Recognition of an ADP-ribose pyrophosphatase by a nanobody

A protein surface crowded with carboxylates is well solvated, and any partner that covers it must make up for the water it displaces. This site on the ADP-ribose pyrophosphatase from Heyndrickxia posed that problem, with a glutamate-rich helix and an acidic loop lying beside strands that carried nonpolar and aromatic residues. Nothing was measured at the bench: all structures and effects on binding were computed.

The target sequence was: MLYHNLAVVVMVKNNDGKILLVDHPYRGWEFPGGYVNRGETIKEAAIREVEEETGIHIIISKFLGIEQDVEKMTCIIILEGATVSGELIHSDEHKGVEYFSVDEALNKMEIQKYKERLKHCVMEENIPFVL

The starting nanobody (VHH) was: QVQLVESGGGVVQPGRSLRLSCAASGFTFSTARMGWYRQAPGKQRELVAYIGAYGSYIRYADSVKGRFTISRDNSKNTMYLQMNSLKPEDTAVYYCARRLGGFSEEIYWGQGTQVTVSS

In silico complex, binder last:
């Protein structure tokens, strides 16, 4: 394969400015997201993954940046979403789902790359970023 | 342990209908992402229809749009595929699948049920 896969992750913010995370069994707390399916736009994938992983309906409010995982040949689009409706529920794909303040999220995240992603996402002078 | 058992296949004439069922166990069905795939002789397995968690986000292959309808009944842990206006090119083994989401490419398959459309 000579082409990168396309994926999206979303910094979902509620009205209190808290950030929605999902607790992956291996990776720990992370932004909701996943691959963009065939025939699906980036925005459609973002909204779908957030709903499927968290029960929450969102609108997309901002483009934040791009990350590249060269080893997995994946380009990751990072978006900001605002909560509209829904109730928190998670599938057995995750151990939990929860809102955190930015500081709480940074303490909960175990993977350094995910911490750096969040730091870039909340710093206006860093947006948009390419990592 | 994930188990997926398809039923409802058979031999039918063109223009007729069939309804496939997939009984699921070994995972939380109501929040699972599910799909129907098919494989015709000598062809690769292809997605026919997708239904997301909670019944949101339904997608169909172009070849079946307007003819097939995917649905789920979470109280019965069962997914369905209503296949109307069947054509000979719909002849295939139909598989129920549980898809993991996010960054996973993992798919759990049922055993399959044969659908044959011929005059």
């Amino acid at each position: 394969m000579l082409y990168h896969n396309l994926a999206v992750v979303v910094m979902v913010k509620n009205n209190d400015g808290k950030i929605l995370l999902v607790d992956h069994p291996y990776r720990g707390w992370e932004f909701p997201g996943g691959y963009v399916n065939r025939g699906e736009t980036i925005k459609e994938a973002a909204i779908r993954e957030v709903e499927e992983e968290t029960g929450i309906h969102i609108i997309i409010s901002k483009f934040l940046g791009i990350e590249q995982d060269v080893e997995k040949m994946t380009c990751i689009i990072i978006l900001e979403g605002a909560t509209v409706s829904g109730e928190l529920i998670h599938s057995d794909e995750h151990k939990g789902v929860e809102y955190f303040s930015v500081d709480e999220a940074l303490n909960k995240m175990e993977i350094q790359k995910y911490k750096e992603r969040l730091k870039h996402c909340v710093m206006e002078e860093n947006i948009p970023f390419v990592l | 342990q994930v188990q997926l058992v398809e039923s409802g296949g058979g031999v039918v004439q063109p223009g007729r209908s069939l309804r496939l069922s997939c009984a699921a166990s070994g995972f939380t069905f109501s929040t699972a992402r599910m799909g129907w795939y098919r494989q015709a002789p000598g062809k690769q397995r292809e997605l026919v229809a997708y239904i997301g968690a909670y019944g949101s986000y339904i997608r169909y292959a172009d070849s079946v749009k307007g003819r097939f309808t995917i649905s789920r009944d979470n109280s019965k842990n069962t997914m369905y595929l209503q296949m109307n206006s069947l054509k000979p090119e719909d002849t295939a083994v139909y598989y129920c699948a549980r898809r993991l989401g996010g960054f996973s490419e993992e798919i759990y398959w049922g055993q399959g049920t044969q659908v044959t459309v011929s005059s």

Residues were numbered sequentially along each chain, without an antibody numbering scheme. In the starting model, binder R33 in CDR1 lay among the target's glutamates, CDR2 ran along the helix, and CDR3 reached the strands. Each candidate was made from the best design so far, called the parent sequence, and compared with it.

With R33→F + G101→S, the first candidate was predicted to grip the target far worse. Binder R33 had formed salt bridges with target E49, E52, E53 and E93, despite the like charge of target R48 nearby, and the backbone of G101 in CDR3 had hydrogen-bonded to target E93. The altered nanobody could not be placed reliably. Phenylalanine offers no countercharge to clustered carboxylates, which was a likely cause, although serine may also have disturbed the loop.

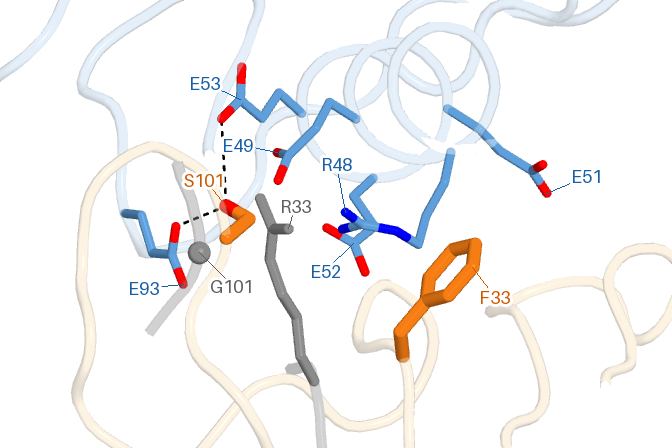
R33→F + G101→S near target R48, E49, E52, E53 and E93, with old side chains in gray, new ones in orange and target residues in blue. Here and below, any dashes link polar atoms that lie close in one sampled model; only those that persist from model to model count as bonds in the text.

The CDR2 pair Y50→R + G52→Y was expected to weaken the complex greatly. Binder Y50 had hydrogen-bonded to target E52, which binder G52 only grazed, and no dependable arrangement emerged after the change. Adding a cation near an acid was evidently not enough. The hydrogen bond may have needed the geometry of tyrosine, or there may have been no room for a ring in place of glycine.

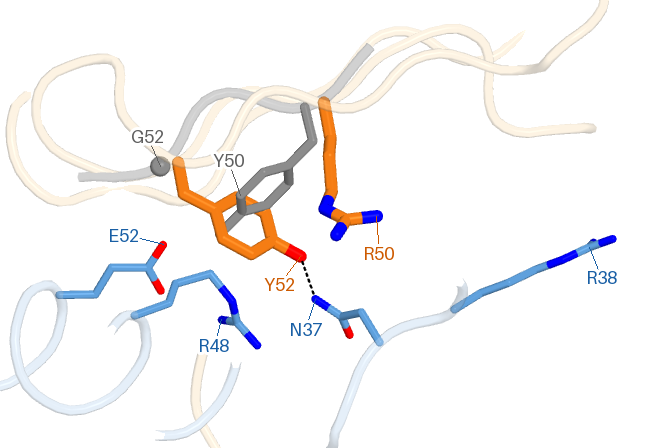
Binder Y50→R + G52→Y beside target N37, R38, R48 and E52.

The G102→N + F103→V variant was predicted to bind far less avidly than the parent sequence. In CDR3, G102 had made a backbone-to-backbone hydrogen bond with target Y35, while F103 rested against target A7, V9, G34 and Y35. The candidate's position on the target was uncertain. Valine was probably too short to cover that patch, and asparagine may have resisted a backbone shape open to glycine, but the effects were not separated.

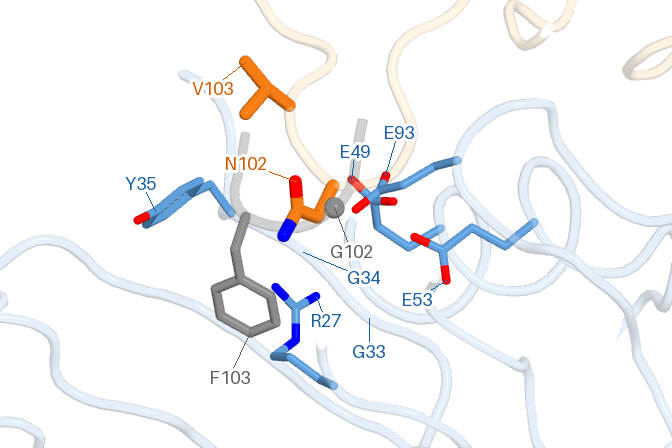
Binder G102→N + F103→V with target R27, G33, G34, Y35 and nearby glutamates.

With E105→R, the modelled binder gripped the target better. The CDR3 glutamate had scarcely reached target Y35, whereas arginine lay against that ring and hydrogen-bonded to target N5. Elsewhere, binder Y57 gained a hydrogen bond to target E40. Arginine's long chain and flat, hydrogen-donating end plausibly suited an aromatic ring beside an amide, and removing a negative charge may have helped against so acidic a target. This candidate became the parent sequence.

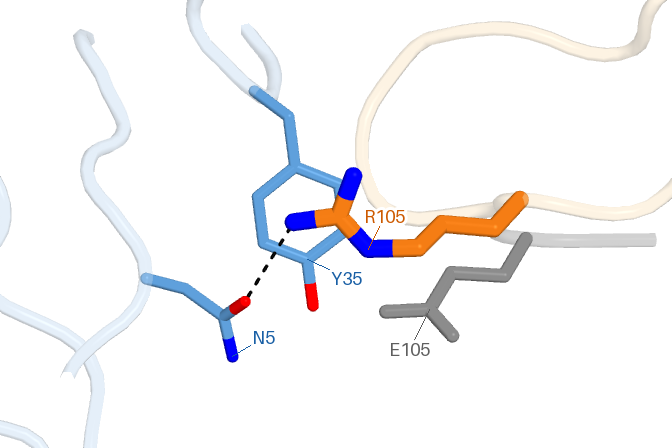
Binder E105→R beside target N5 and Y35.

The combination F27→Q + R59→L was expected to weaken the complex severely. R59 in CDR2 had formed a salt bridge with target E44, and leucine kept no lasting contact. Position 27 in CDR1 merely brushed target D92 before and after. A salt bridge gained between binder R98 and target D92 did not offset the damage. The lost ion pair was one possible cause, and disturbed packing within CDR1, where a phenylalanine often supports the loop, was another.

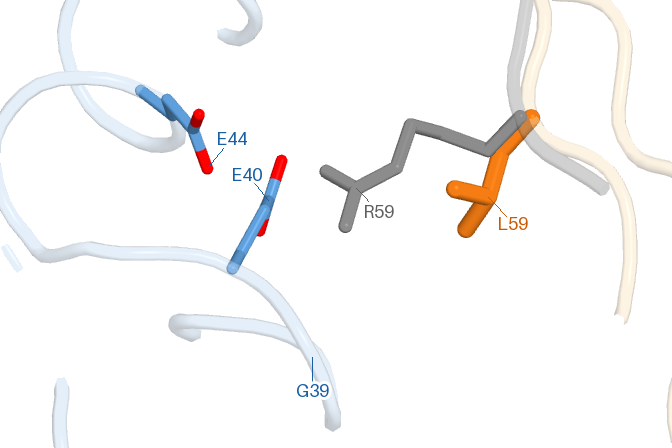
Binder R59→L near target G39, E40 and E44.

The A53→G + Y54→R variant was computed to bind about as well as the parent sequence. In CDR2, glycine gave up most of alanine's contact with target E52. Binder Y54 had leaned on target G55 and I89, of which arginine retained only G55, and binder Y57 lost its hydrogen bond to target E40. A more favorable charge may have balanced the reduced packing. Neither replacement was adopted from this candidate.

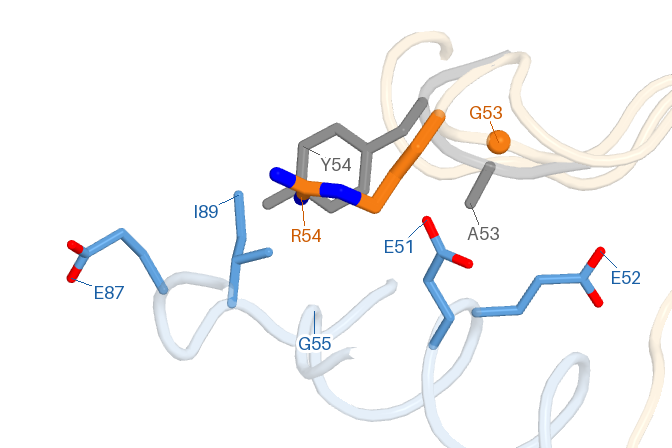
Binder A53→G + Y54→R with target E51, E52, G55, E87 and I89.

With G52→E + S56→G, the predicted grip was far worse. Binder G52 had lain at the edge of contact with target E52, and binder S56 had hydrogen-bonded to target E51. No trustworthy placement was found for the candidate. A new carboxylate facing the acidic helix was probably repelled or crowded, while glycine at position 56 removed a hydroxyl donor.

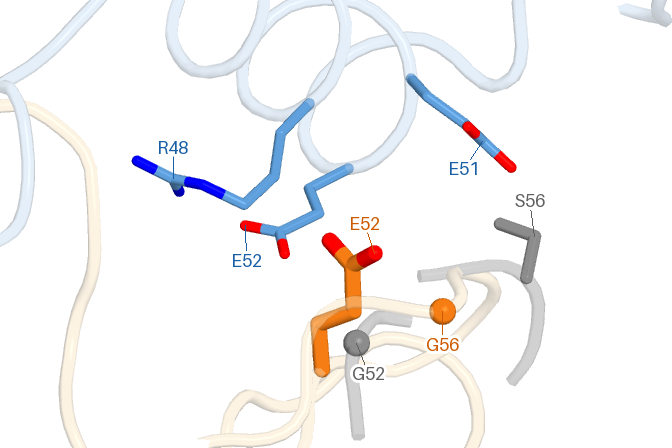
Binder G52→E + S56→G beside target R48, E51 and E52.

The single replacement R98→T was expected to weaken the complex greatly. This CDR3 arginine had formed a salt bridge with target D92 in the starting design but made only marginal contact in the parent sequence. With threonine, the binding mode could no longer be defined. So slight a contact did not explain so large a loss; the arginine may have contributed through longer-range attraction or by supporting its own loop.

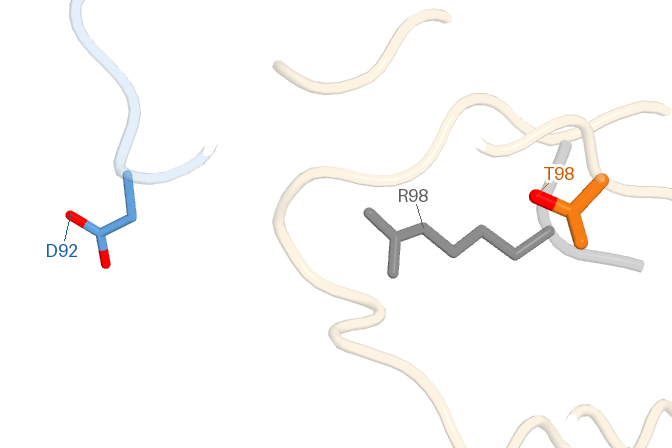
Binder R98→T near target D92.

The L100→D variant was predicted to bind much less avidly than the parent sequence. L100 in CDR3 had rested against target E93, and aspartate brought a negative charge close to that same residue. Leucine can cover the methylene groups of a glutamate without opposing its charge, so the replacement apparently exchanged useful packing for repulsion.

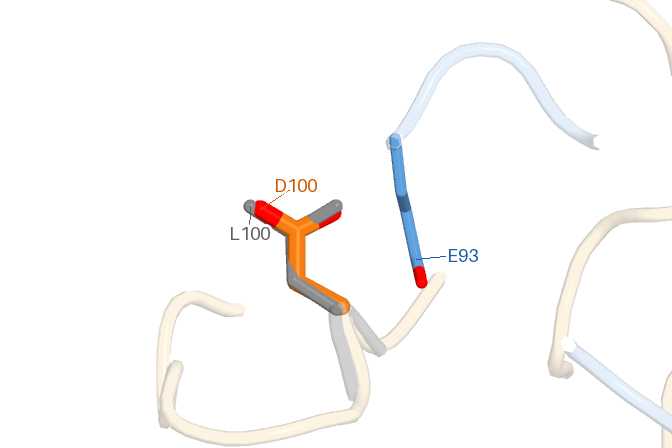
Binder L100→D beside target E93.

With S56→N + R105→G, the binder was computed to hold the target far less well. Asparagine preserved serine's hydrogen bond to target E51 and added packing there, but glycine surrendered arginine's contacts with target N5 and Y35. Binder T28 and Y57 lost hydrogen bonds to target D92 and E40, respectively, while Y57 gained packing against target E51 and binder R98 paired with D92. Given the earlier result at position 105, removal of that arginine was the likelier cause.

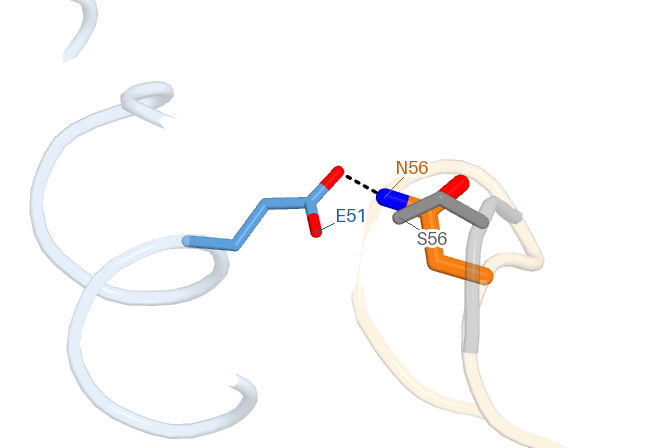
Binder S56→N beside target E51.

The replacement F103→Y was expected to weaken the complex sharply. The binder's ring still met target A7, G34 and Y35, but it lost V9 and touched target R27 instead. Since the only addition was a hydroxyl, the nonpolar patch probably lacked the room or the hydrogen-bonding partner for it, and the ring shifted in response.

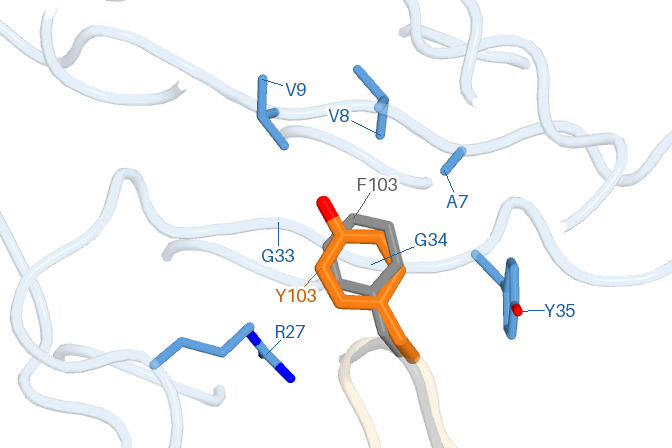
Binder F103→Y among target A7, V9, R27, G34 and Y35.

The A53→P + Y57→F variant was predicted to bind more avidly than the parent sequence. Proline kept alanine's packing against target E52. Binder Y57 had hydrogen-bonded to target E40 and lain against R48, whereas phenylalanine gave up that bond and spread across target I47, R48 and E51. Broader contact with the helix and a stiffer CDR2 were both plausible contributions. The two replacements were carried forward together.

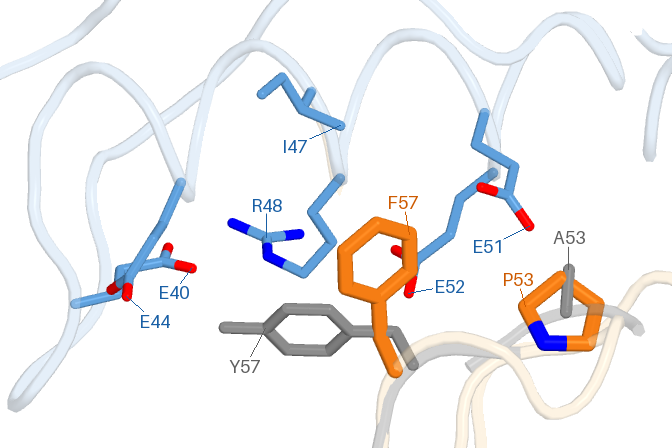
Binder A53→P + Y57→F with target E40, I47, R48, E51 and E52.

With Y54→I + L100→V, the binder was predicted to grip worse. Binder Y54 had covered target E51, E52 and I89, and isoleucine no longer reached E52. Valine kept little of leucine's contact with target E93. Binder G102 also lost a backbone hydrogen bond to target E49, although binder F103 gained contact with target G33. Both new side chains were smaller and branched close to the backbone, and probably filled their places less well. The pair was discarded.

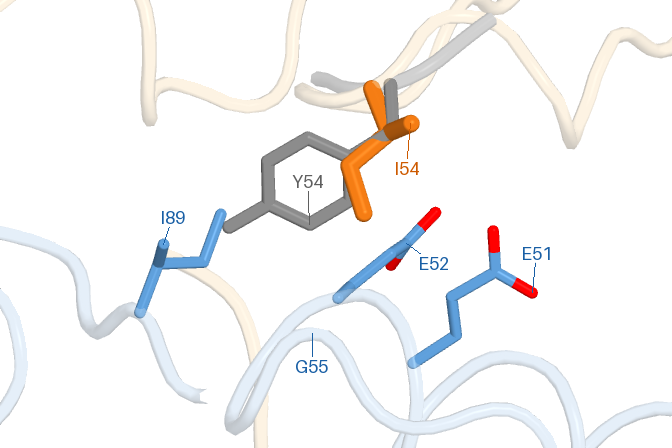
Binder Y54→I near target E51, E52, G55 and I89.

The replacement F57→H was expected to leave the strength of the complex essentially unchanged. Histidine kept the packing against target R48 and E51, lost I47, and hydrogen-bonded to E51. Meanwhile, that glutamate lost its packing with binder Y54 and its hydrogen bond from binder S56. The new polar contact appeared to displace existing ones without net benefit, and the parent sequence was retained.

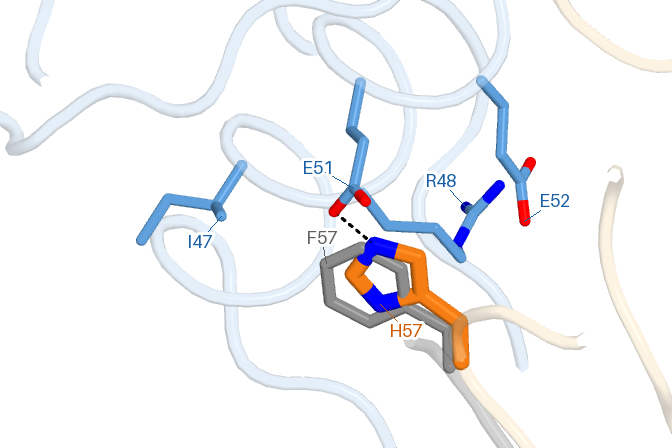
Binder F57→H beside target I47, R48, E51 and E52.

The Y54→R + F57→Y variant was predicted to bind more avidly than the parent sequence. Where tyrosine had packed against target E51, E52 and I89, binder R54 formed a salt bridge with E51 and hydrogen bonds to the backbone of E51 and E52. The restored binder Y57 kept only target R48 from phenylalanine's contacts. Arginine probably suited the end of this acidic helix, where backbone carbonyls can accept donors, although its contribution was not isolated. Both replacements were kept.

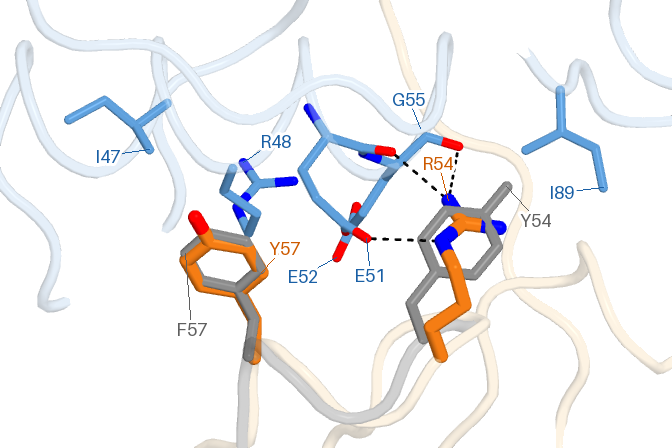
Binder Y54→R + F57→Y with target I47, R48, E51, E52, G55 and I89.

This last candidate was the best overall and was predicted to bind far better than the starting nanobody, from which it differed by A53→P + Y54→R + E105→R. Only position 53 distinguished it from the earlier A53→G + Y54→R candidate, which had brought no gain. That comparison favored proline over glycine, perhaps because a firmer loop presented R54 better.

The final sequence was: QVQLVESGGGVVQPGRSLRLSCAASGFTFSTARMGWYRQAPGKQRELVAYIGPRGSYIRYADSVKGRFTISRDNSKNTMYLQMNSLKPEDTAVYYCARRLGGFSREIYWGQGTQVTVSS

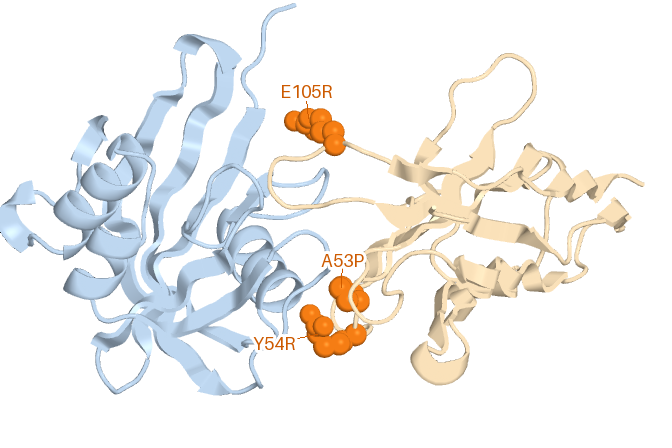
The final complex, with the target in pale blue, the binder in pale orange and side chains that differ from the start as orange spheres.

Taken together, the predictions favored well-placed cations and hydrogen-bond donors against the target's acids: binder R33 within the glutamate cluster, R54 and S56 at target E51, and Y50 at target E52. They also favored keeping binder R59, which finally hydrogen-bonded to the backbone of target R38, and binder R98, despite its inconstant contact. Along CDR2, the preferred designs held glycine at 52, proline at 53 and an aromatic ring at 57, though much of this evidence came from paired replacements.

In CDR3, the predictions favored leucine at 100 against target E93, glycines at 101 and 102 making backbone hydrogen bonds, phenylalanine at 103 on the nonpolar patch, and arginine at 105 beside target N5 and Y35. They disfavored carboxylates near the target's acids, a hydroxyl on the ring at binder position 103, and candidates that removed the established arginines, shortened the nonpolar CDR3 side chains or enlarged the interface glycines.